# Changing a minibinder against a TonB C-terminal domain

The surface covered here combines exposed strand edges, hydrophobic side chains and a few charged groups. It belongs to a TonB C-terminal domain-containing protein from Xanthomonadaceae, and its partner is a 65-residue minibinder. The structures and binding effects that follow are computed, and however plausible, none has been measured.

Target sequence: MNTMRASGRGVLLTAAALLAACATPPTVEPLPAPRHGDVGASLRAPSSDTPRMALARHERFVYPTLEAPVAMPPYPAALLPERLAPVDVCVDVVVGADGDVGAVTEREDADCARAPDGLHAAFVEPTHDAIRAWRYMPALRCTAPLEYAGDDPCSADGVVETAVPVRLSYAIRFSQRDGTPQVERGD

Starting binder: MKYRRLRVRFEDGEVISVNIPADFPLDGDDFVDVSDDVIVNRILTLKDKKGREVYIPLPDPINKQ

Backbone model:
Amino acid sequence: MNTMRASGRGVLLTAAALLAACATPPTVEPLPAPRHGDVGASLRAPSSDTPRMALARHERFVYPTLEAPVAMPPYPAALLPERLAPVDVCVDVVVGADGDVGAVTEREDADCARAPDGLHAAFVEPTHDAIRAWRYMPALRCTAPLEYAGDDPCSADGVVETAVPVRLSYAIRFSQRDGTPQVERGD
Amino acid sequence: MKYRRLRVRFEDGEVISVNIPADFPLDGDDFVDVSDDVIVNRILTLKDKKGREVYIPLPDPINKQ
């Protein structure tokens, strides 16, 4: 099934290469099995310059929702041999009132592990490209009429819903692991 | 597209409001309880009966009463 690279469909894994390999003493490999990258996202505390929304008692915030599928940036394949420690690209992402991603701005922080020796840009570019393709259901502010006495302004008769932009702070973490390679793309 | 609101209650009792697709069948129509195990790295994952997922980033409260 999905176990193989696209290296020639119908190529017998037990072809001449396997027969030759079985006849020779194995060479001790100094390195583990092939490496591949893992990329994940986590939400950070807001940057100190992030505007705060003040809400009155008859108002309620509706959180923005990121829609699936969410394409993560790929680990830069050319950097797998460097065996880097985990790398963070920390970004502020503006989600517009229309749910589209606007500005994506890298932020530096001591908690955001950088790649060494000028390699960091190779992680930043795919991060920006991926996040700009993300889609959200936008954040809303619900405003109930002032006479509303309940505990859920968004459910009030006469509620006004206003889409609002929000800034979200993410850490995109690039890491490597050893193991059997697997391909789970719907390409 | 068409959205509907959902209230989500966490294990600590806090309730938030989120938008989900209007056709996002859940066991609760407009109010669900979630456990902490569907929150990974401050991102909540909700999954409907059809296997569709949405992700809600959970920033610190903007203004908490």
């Amino acid at each position: 099934m999905n176990t193989m690279r696209a290296s020639g469909r119908g190529v017998l894994l037990t072809a001449a290469a396997l027969l030759a390999a079985c006849a020779t003493p194995p060479t001790v490999e100094p390195l583990p099995a092939p490496r591949h990258g893992d990329v994940g996202a986590s939400l950070r505390a807001p940057s100190s310059d992030t505007p705060r929304m003040a809400l009155a008692r008859h108002e309620r915030f509706v959180y923005p929702t990121l829609e699936a599928p969410v394409a993560m940036p790929p680990y830069p394949a050319a950097l797998l041999p460097e065996r880097l420690a985990p790398v963070d690209v920390c970004v502020d992402v503006v989600v517009g009132a229309d749910g589209d991603v606007g500005a994506v701005t890298e932020r530096e922080d001591a908690d955001c592990a950088r790649a060494p020796d000028g390699l960091h840009a190779a992680f930043v570019e795919p991060t920006h490209d991926a996040i700009r393709a993300w889609r959200y259901m936008p954040a809303l502010r619900c405003t109930a009429p002032l006479e509303y006495a309940g505990d859920d302004p968004c459910s009030a008769d006469g509620v006004v819903e206003t889409a609002v932009p929000v800034r979200l702070s993410y850490a995109i973490r690039f890491s490597q692991r050893d193991g059997t390679p697997q391909v789970e793309r719907g390409d | 597209m068409k959205y509907r609101r959902l209230r989500v209650r966490f294990e600590d009792g806090e309730v938030i409001s989120v938008n989900i697709p209007a056709d996002f069948p859940l066991d609760g129509d407009d109010f669900v309880d979630v456990s902490d195990d569907v929150i990974v790295n401050r991102i909540l994952t909700l999954k409907d009966k059809k296997g569709r997922e949405v992700y809600i980033p959970l920033p610190d409260p903007i203004n908490k009463q």

The starting binder makes backbone hydrogen bonds from S17, N41 and Y55 to target Y63, L43 and L66, respectively. Binder I16, I56 and P59 gather around target Y63, while binder R5 and R7 form salt bridges with target E161 and D152. Every change named below is in the binder.

## I20L, Y55E and N63F

Compared with the best design so far, the starting binder, this variant is predicted to bind more weakly. In strand 5, E55 keeps the backbone bond to target L66 but loses the tyrosine's packing against target L66 and V70, plausibly because glutamate suits that hydrophobic patch poorly. Binder R5 also trades target C154 for V62. Positions 20 and 63 make little or no contact either way.

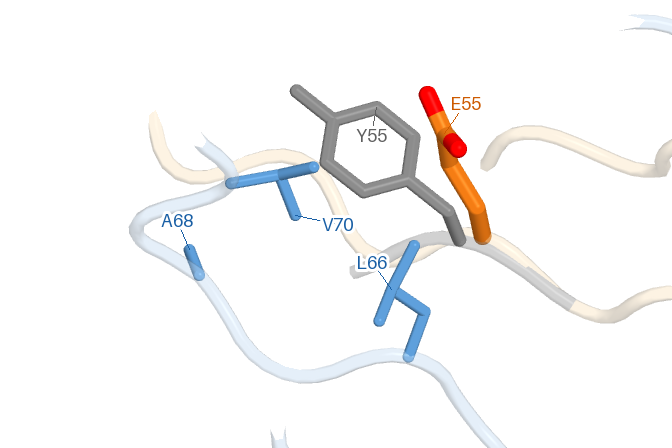
Y55E beside target L66, A68 and V70, with the old side chain gray, the new one orange and target residues blue. Throughout, dashed lines are the polar contacts of just the one model drawn; the text goes by what most predictions agree on, which may be fewer bonds.

## V18L, I56Y and L58E

Swapping in these three is expected to leave a much weaker binder, and no reliable pose emerges. Binder I56 ordinarily rests against target Y63 and T65, with V18 and L58 at the margins. A bulky ring and a new charge may both fit badly here.

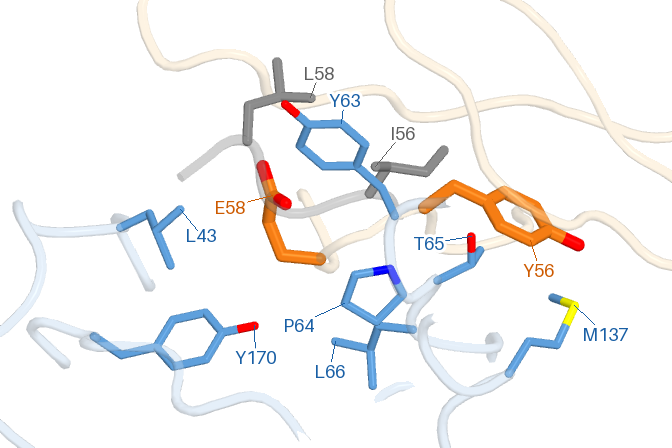
L58E and I56Y laid onto the earlier pose, near target L43, Y63 and T65.

## V18I, D60L and I62W

The predicted binding outlook is strongly negative. I18 grazes the target much as valine does, but in the binder's tail L60 gives up target P46 and W62 gives up target F61. Added hydrophobicity brings no new packing.

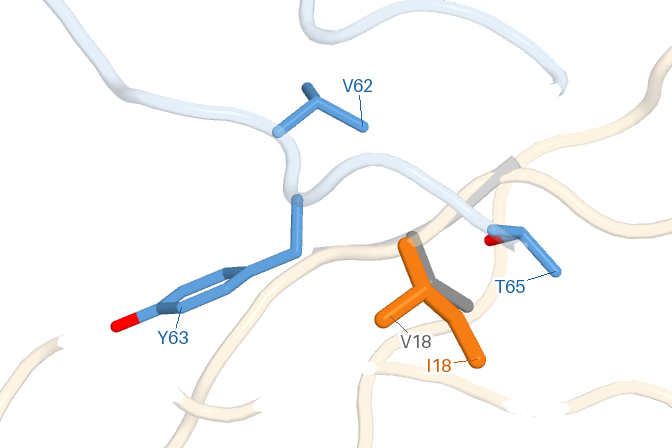
V18I beside target V62, Y63 and T65.

## S17T, I20A and L58M

With these changes in place, modelled binding is far weaker than for the best design so far. In strand 2, T17 keeps its backbone pairing but loses serine's hydrogen bond to target R60, and binder R7 loses packing on target D152. A20 stays marginal, while M58 gains packing on target Y63, one of several new contacts. The contacts do not explain so large a fall.

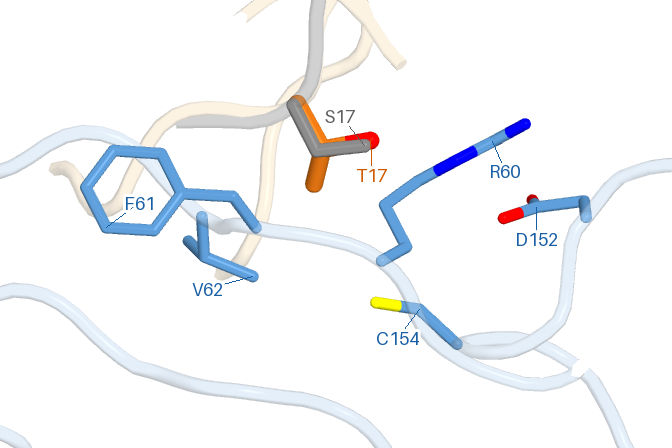
S17T near target R60, F61 and V62.

## N19Q, I43P and E53Q

With this trio, the binder is predicted to bind far less avidly, and its placement becomes uncertain. Binder N19 normally touches target T65 and M137, I43 lies against target A41 and S42, and E53 only brushes target A68. Proline lacks a backbone NH and may disrupt strand 4.

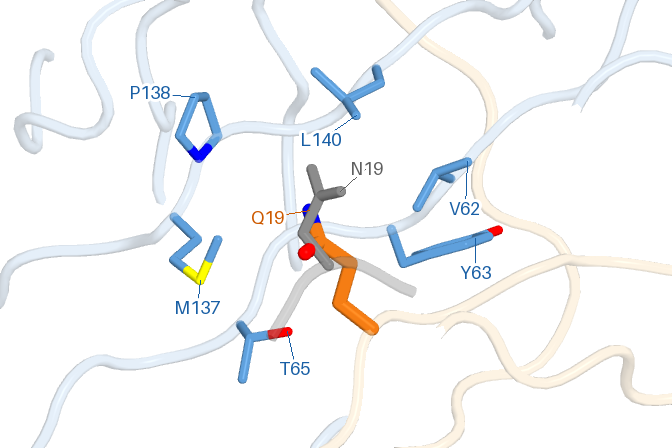
N19Q near target T65, M137 and P138.

## I20K, I56A and L58N

Against the best design so far, this variant is computed to bind much more weakly, with no dependable pose. All three changes remove hydrophobic character. Alanine probably cannot fill the space that binder I56 occupies beside target Y63, though the other changes could also destabilize the fold.

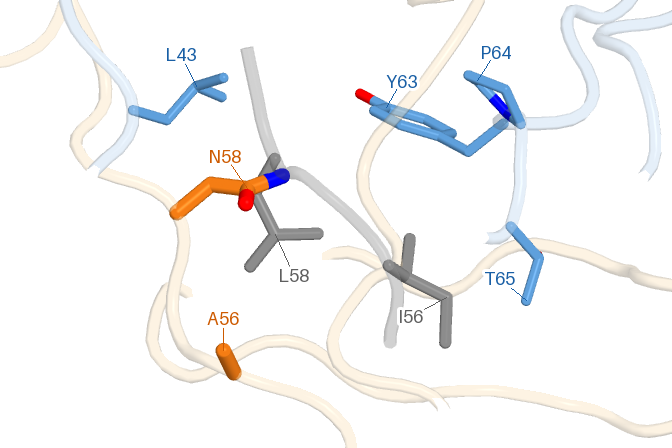
I56A and L58N laid onto the earlier pose, near target L43, Y63 and T65.

## Y3L, E53K and I56S

These changes are predicted to leave a far poorer binder, with no settled position on the target. They remove the strand 1 ring that lies on target M137, reverse a charge near target A68 and make position 56 small and polar. Larger and smaller replacements for binder I56 have both accompanied steep losses, suggesting a close fit.

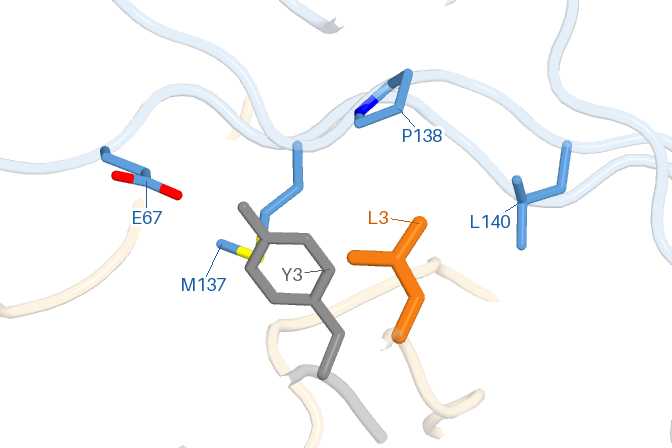
Y3L laid onto the earlier pose, near target M137, P138 and L140.

## D30N

The computed binding outlook is neutral, and the change is not kept. Neither aspartate nor asparagine at this loop position touches the target steadily. Binder R7 now sits near the like charge of target R60, without evident cost.

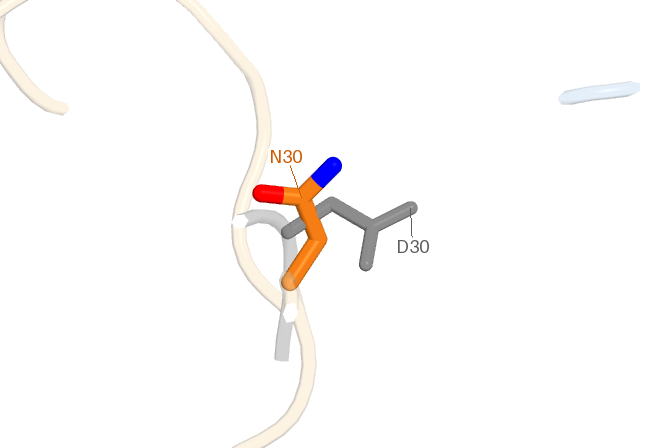
D30N, with no target residue close enough to draw.

## V18H, N19Y and I62D

With these in place, predicted binding is far weaker than for the best design so far, and the pose is unresolved. Two rings enter strand 2 beside target V62, Y63 and T65, where they may cause crowding. Aspartate also replaces the isoleucine that contacts target F61.

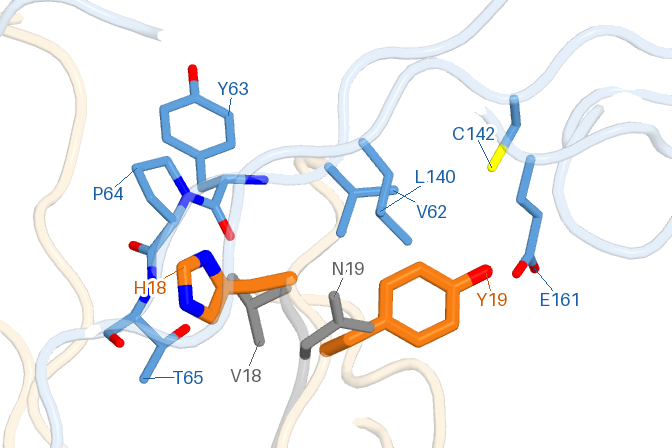
N19Y and V18H laid onto the earlier pose, near target V62, Y63 and T65.

## I20W, V54T and Y55K

This variant is expected to bind much less avidly. W20 still only skims target M137, and T54 keeps its contact with target T65, but binder I43 loses target A41. K55, like E55, preserves the backbone bond while losing packing on target L66 and V70. Both charges give the same pattern, suggesting that the ring is what this patch needs.

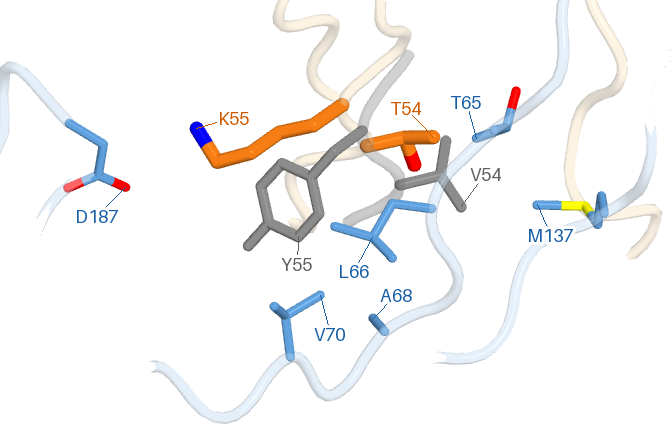
Y55K and V54T near target T65, L66 and V70.

## Y3F, N41F and N63R

Relative to the best design so far, this variant is predicted to bind far more weakly and has no trustworthy pose. Position 3 loses only a hydroxyl, and binder N63 has no steady contact to lose. A ring at loop position 41 might disturb the backbone pairing with target L43.

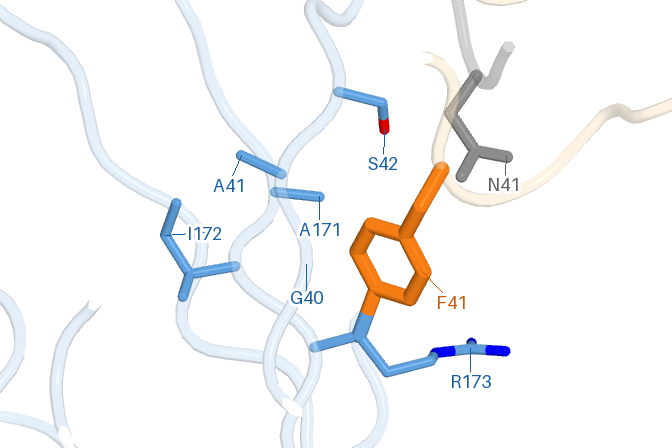
N41F near target A41, S42 and I172.

## S17M, L58V and I62F

Introducing these three is modelled to leave a much weaker binder whose position is uncertain. Methionine lacks the hydroxyl with which binder S17 can reach target R60, and may crowd the paired strands. The other changes reshape side chains near target Y63 and F61, so the cause remains open.

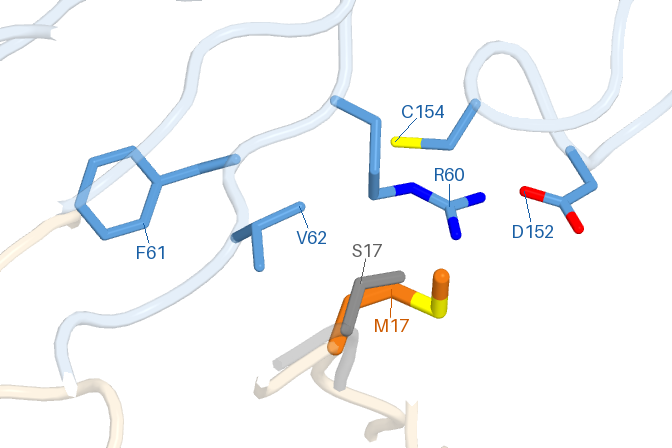
S17M near target R60, F61 and V62.

## R5Y, N19F and I20W

The predicted outlook is sharply negative, with no convincing pose. Tyrosine cannot reproduce the salt bridge from binder R5 to target E161, and two more rings enter strand 2. Glutamine, tyrosine and phenylalanine at position 19 have all accompanied steep losses, hinting at limited room.

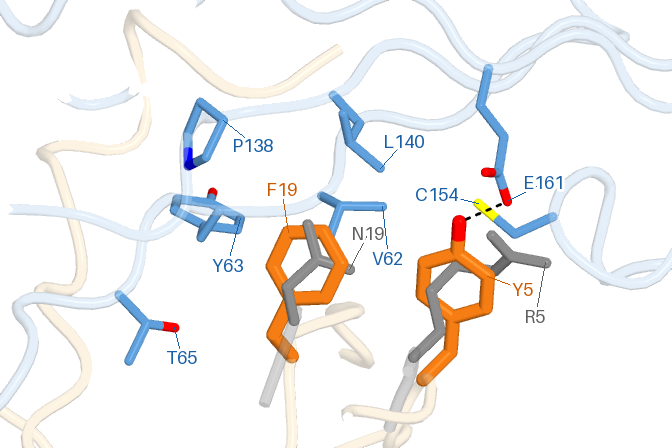
N19F and R5Y near target T65, C154 and E161.

## P21T, E53R and D60L

With these in place, computed binding is far weaker than for the best design so far. T21 keeps target M137, and R53 gains a backbone bond to target A68. However, L60 again loses target P46, while binder I56 and P59 lose packing on target T65 and L43. The stretch from 56 to 60 appears to loosen.

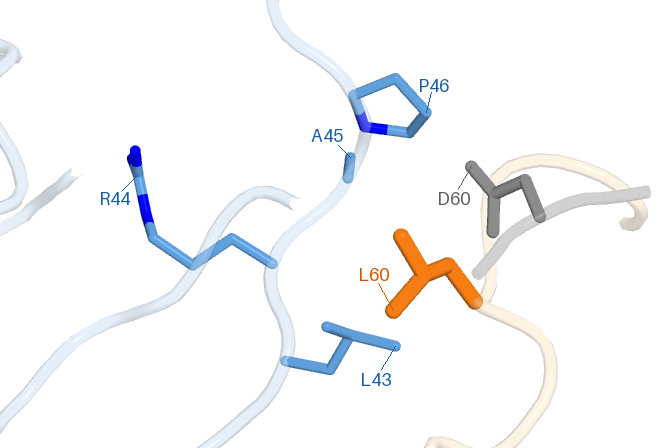
D60L near target L43, R44, A45 and P46.

## I43R

With I43R, the binder is predicted to bind far less avidly, and no reliable pose is found. This loss belongs to a single change. Isoleucine in strand 4 fits against target A41 and S42, where a long, charged arginine is probably hard to accommodate.

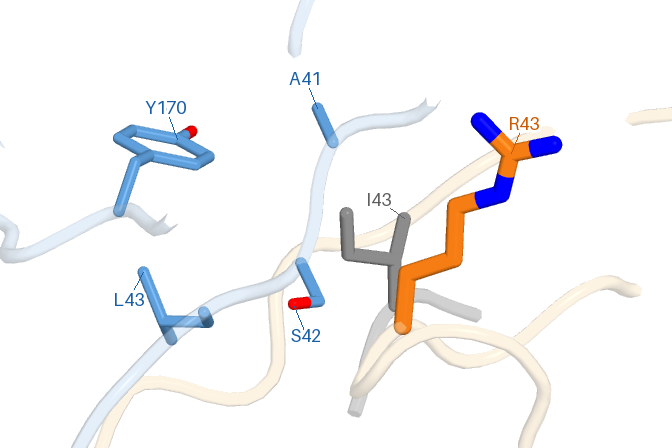
I43R near target A41, S42, L43 and Y170.

## V18A, P59F and N63F

Against the best design so far, this variant is predicted to bind more tightly, and all three changes are carried forward. Where loop residue P59 touches target L43 and Y63, F59 nestles among target F61, Y63, P64, V166 and L168, and its backbone hydrogen-bonds to Y63. Binder F63 gains target R52. A18 remains marginal, but neighboring N19 adds a backbone bond to target Y63.

Filling a hydrophobic pocket with F59 is the likeliest explanation, although no variant isolates it. N63F also appears in the weaker Y55E variant, so it does not guarantee a gain.

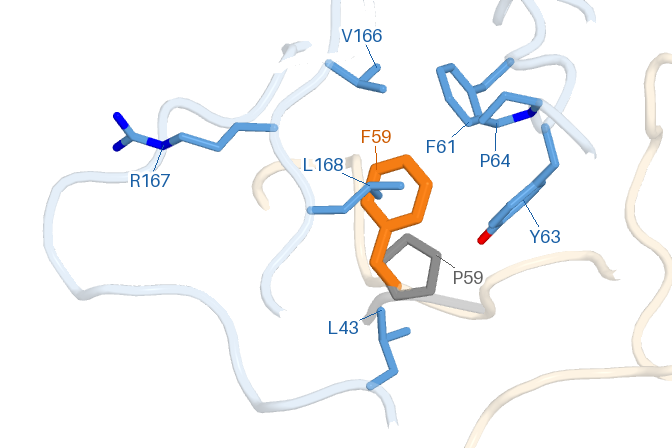
P59F among target F61, Y63, P64, V166 and L168.

## F31M, N41D and R42G

Swapping in these three is predicted to give a stronger binder, and they are kept. D41, close to asparagine in size, preserves the contacts with target S42 and L43. G42 gives up most of arginine's contact with target L43, M31 in strand 3 stays off the interface, and binder V15 gains a backbone hydrogen bond to target R60. A more negative loop may suit this arginine-bearing surface, or glycine may ease the turn.

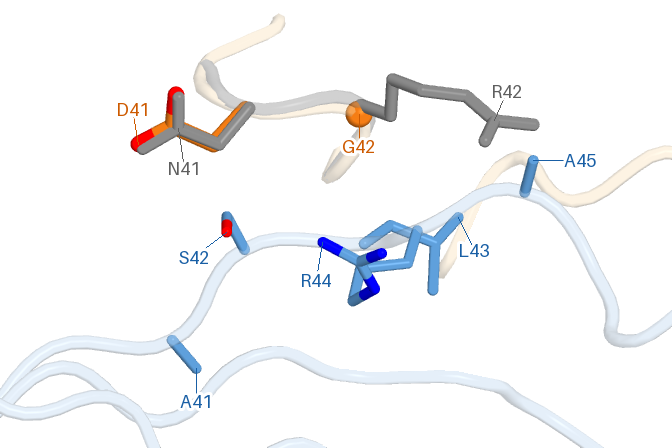
N41D and R42G near target S42, L43 and R44.

## V38S

The computed binding outlook is positive, and the change is kept. Neither residue at this loop position touches the target steadily, so contacts do not explain the gain. Serine may simply suit the binder's own loop better.

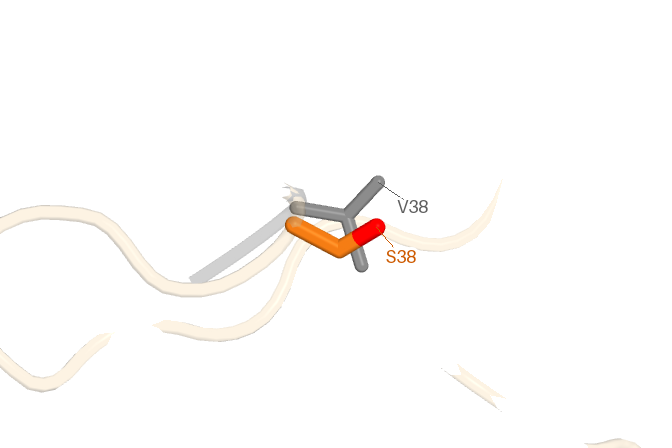
V38S, with no target residue close enough to draw.

## The resulting design

The best design overall carries V18A, F31M, V38S, N41D, R42G, P59F and N63F. It is predicted to bind far better than the starting binder, with a confidently modelled interface.

Final sequence: MKYRRLRVRFEDGEVISANIPADFPLDGDDMVDVSDDSIVDGILTLKDKKGREVYIPLFDPIFKQ

In this model, binder D41 forms a salt bridge with target R185, binder D60 forms one with target R52, and binder F63 lies against target M53 and V164.

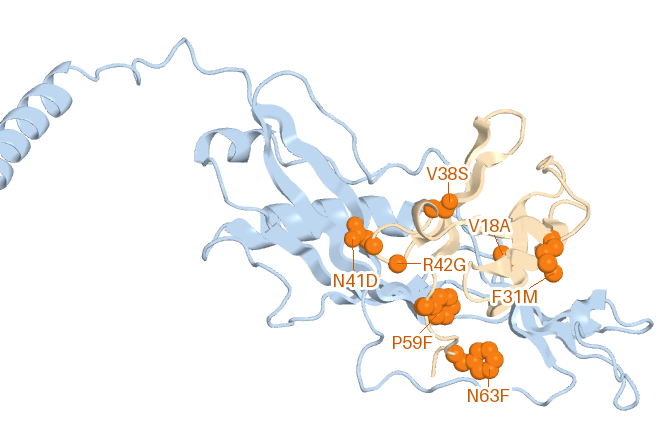
The final complex, with the target pale blue, the binder pale orange and side chains that differ from the start as orange spheres.

## What this target wants from a binder

The predictions favor backbone pairing from binder positions 17, 19, 41, 53 and 55, supported by well-fitted hydrophobic side chains. These include phenylalanine at 59 in the pocket around target Y63, V166 and L168, isoleucine at 56 against target Y63 and T65, and tyrosine at 55 near target V70. At the edges, they favor binder R5 and R7 opposite target E161 and D152, and aspartates at binder 41 and 60 opposite target arginines.

They also favor compact residues at binder 17 to 19, serine at 38 and isoleucine at 43. Changes to avoid are arginine at 43 and, less certainly because they come in combinations, charges at 55, resizing at 56, leucine at 60 and bulky rings at 19 or 41.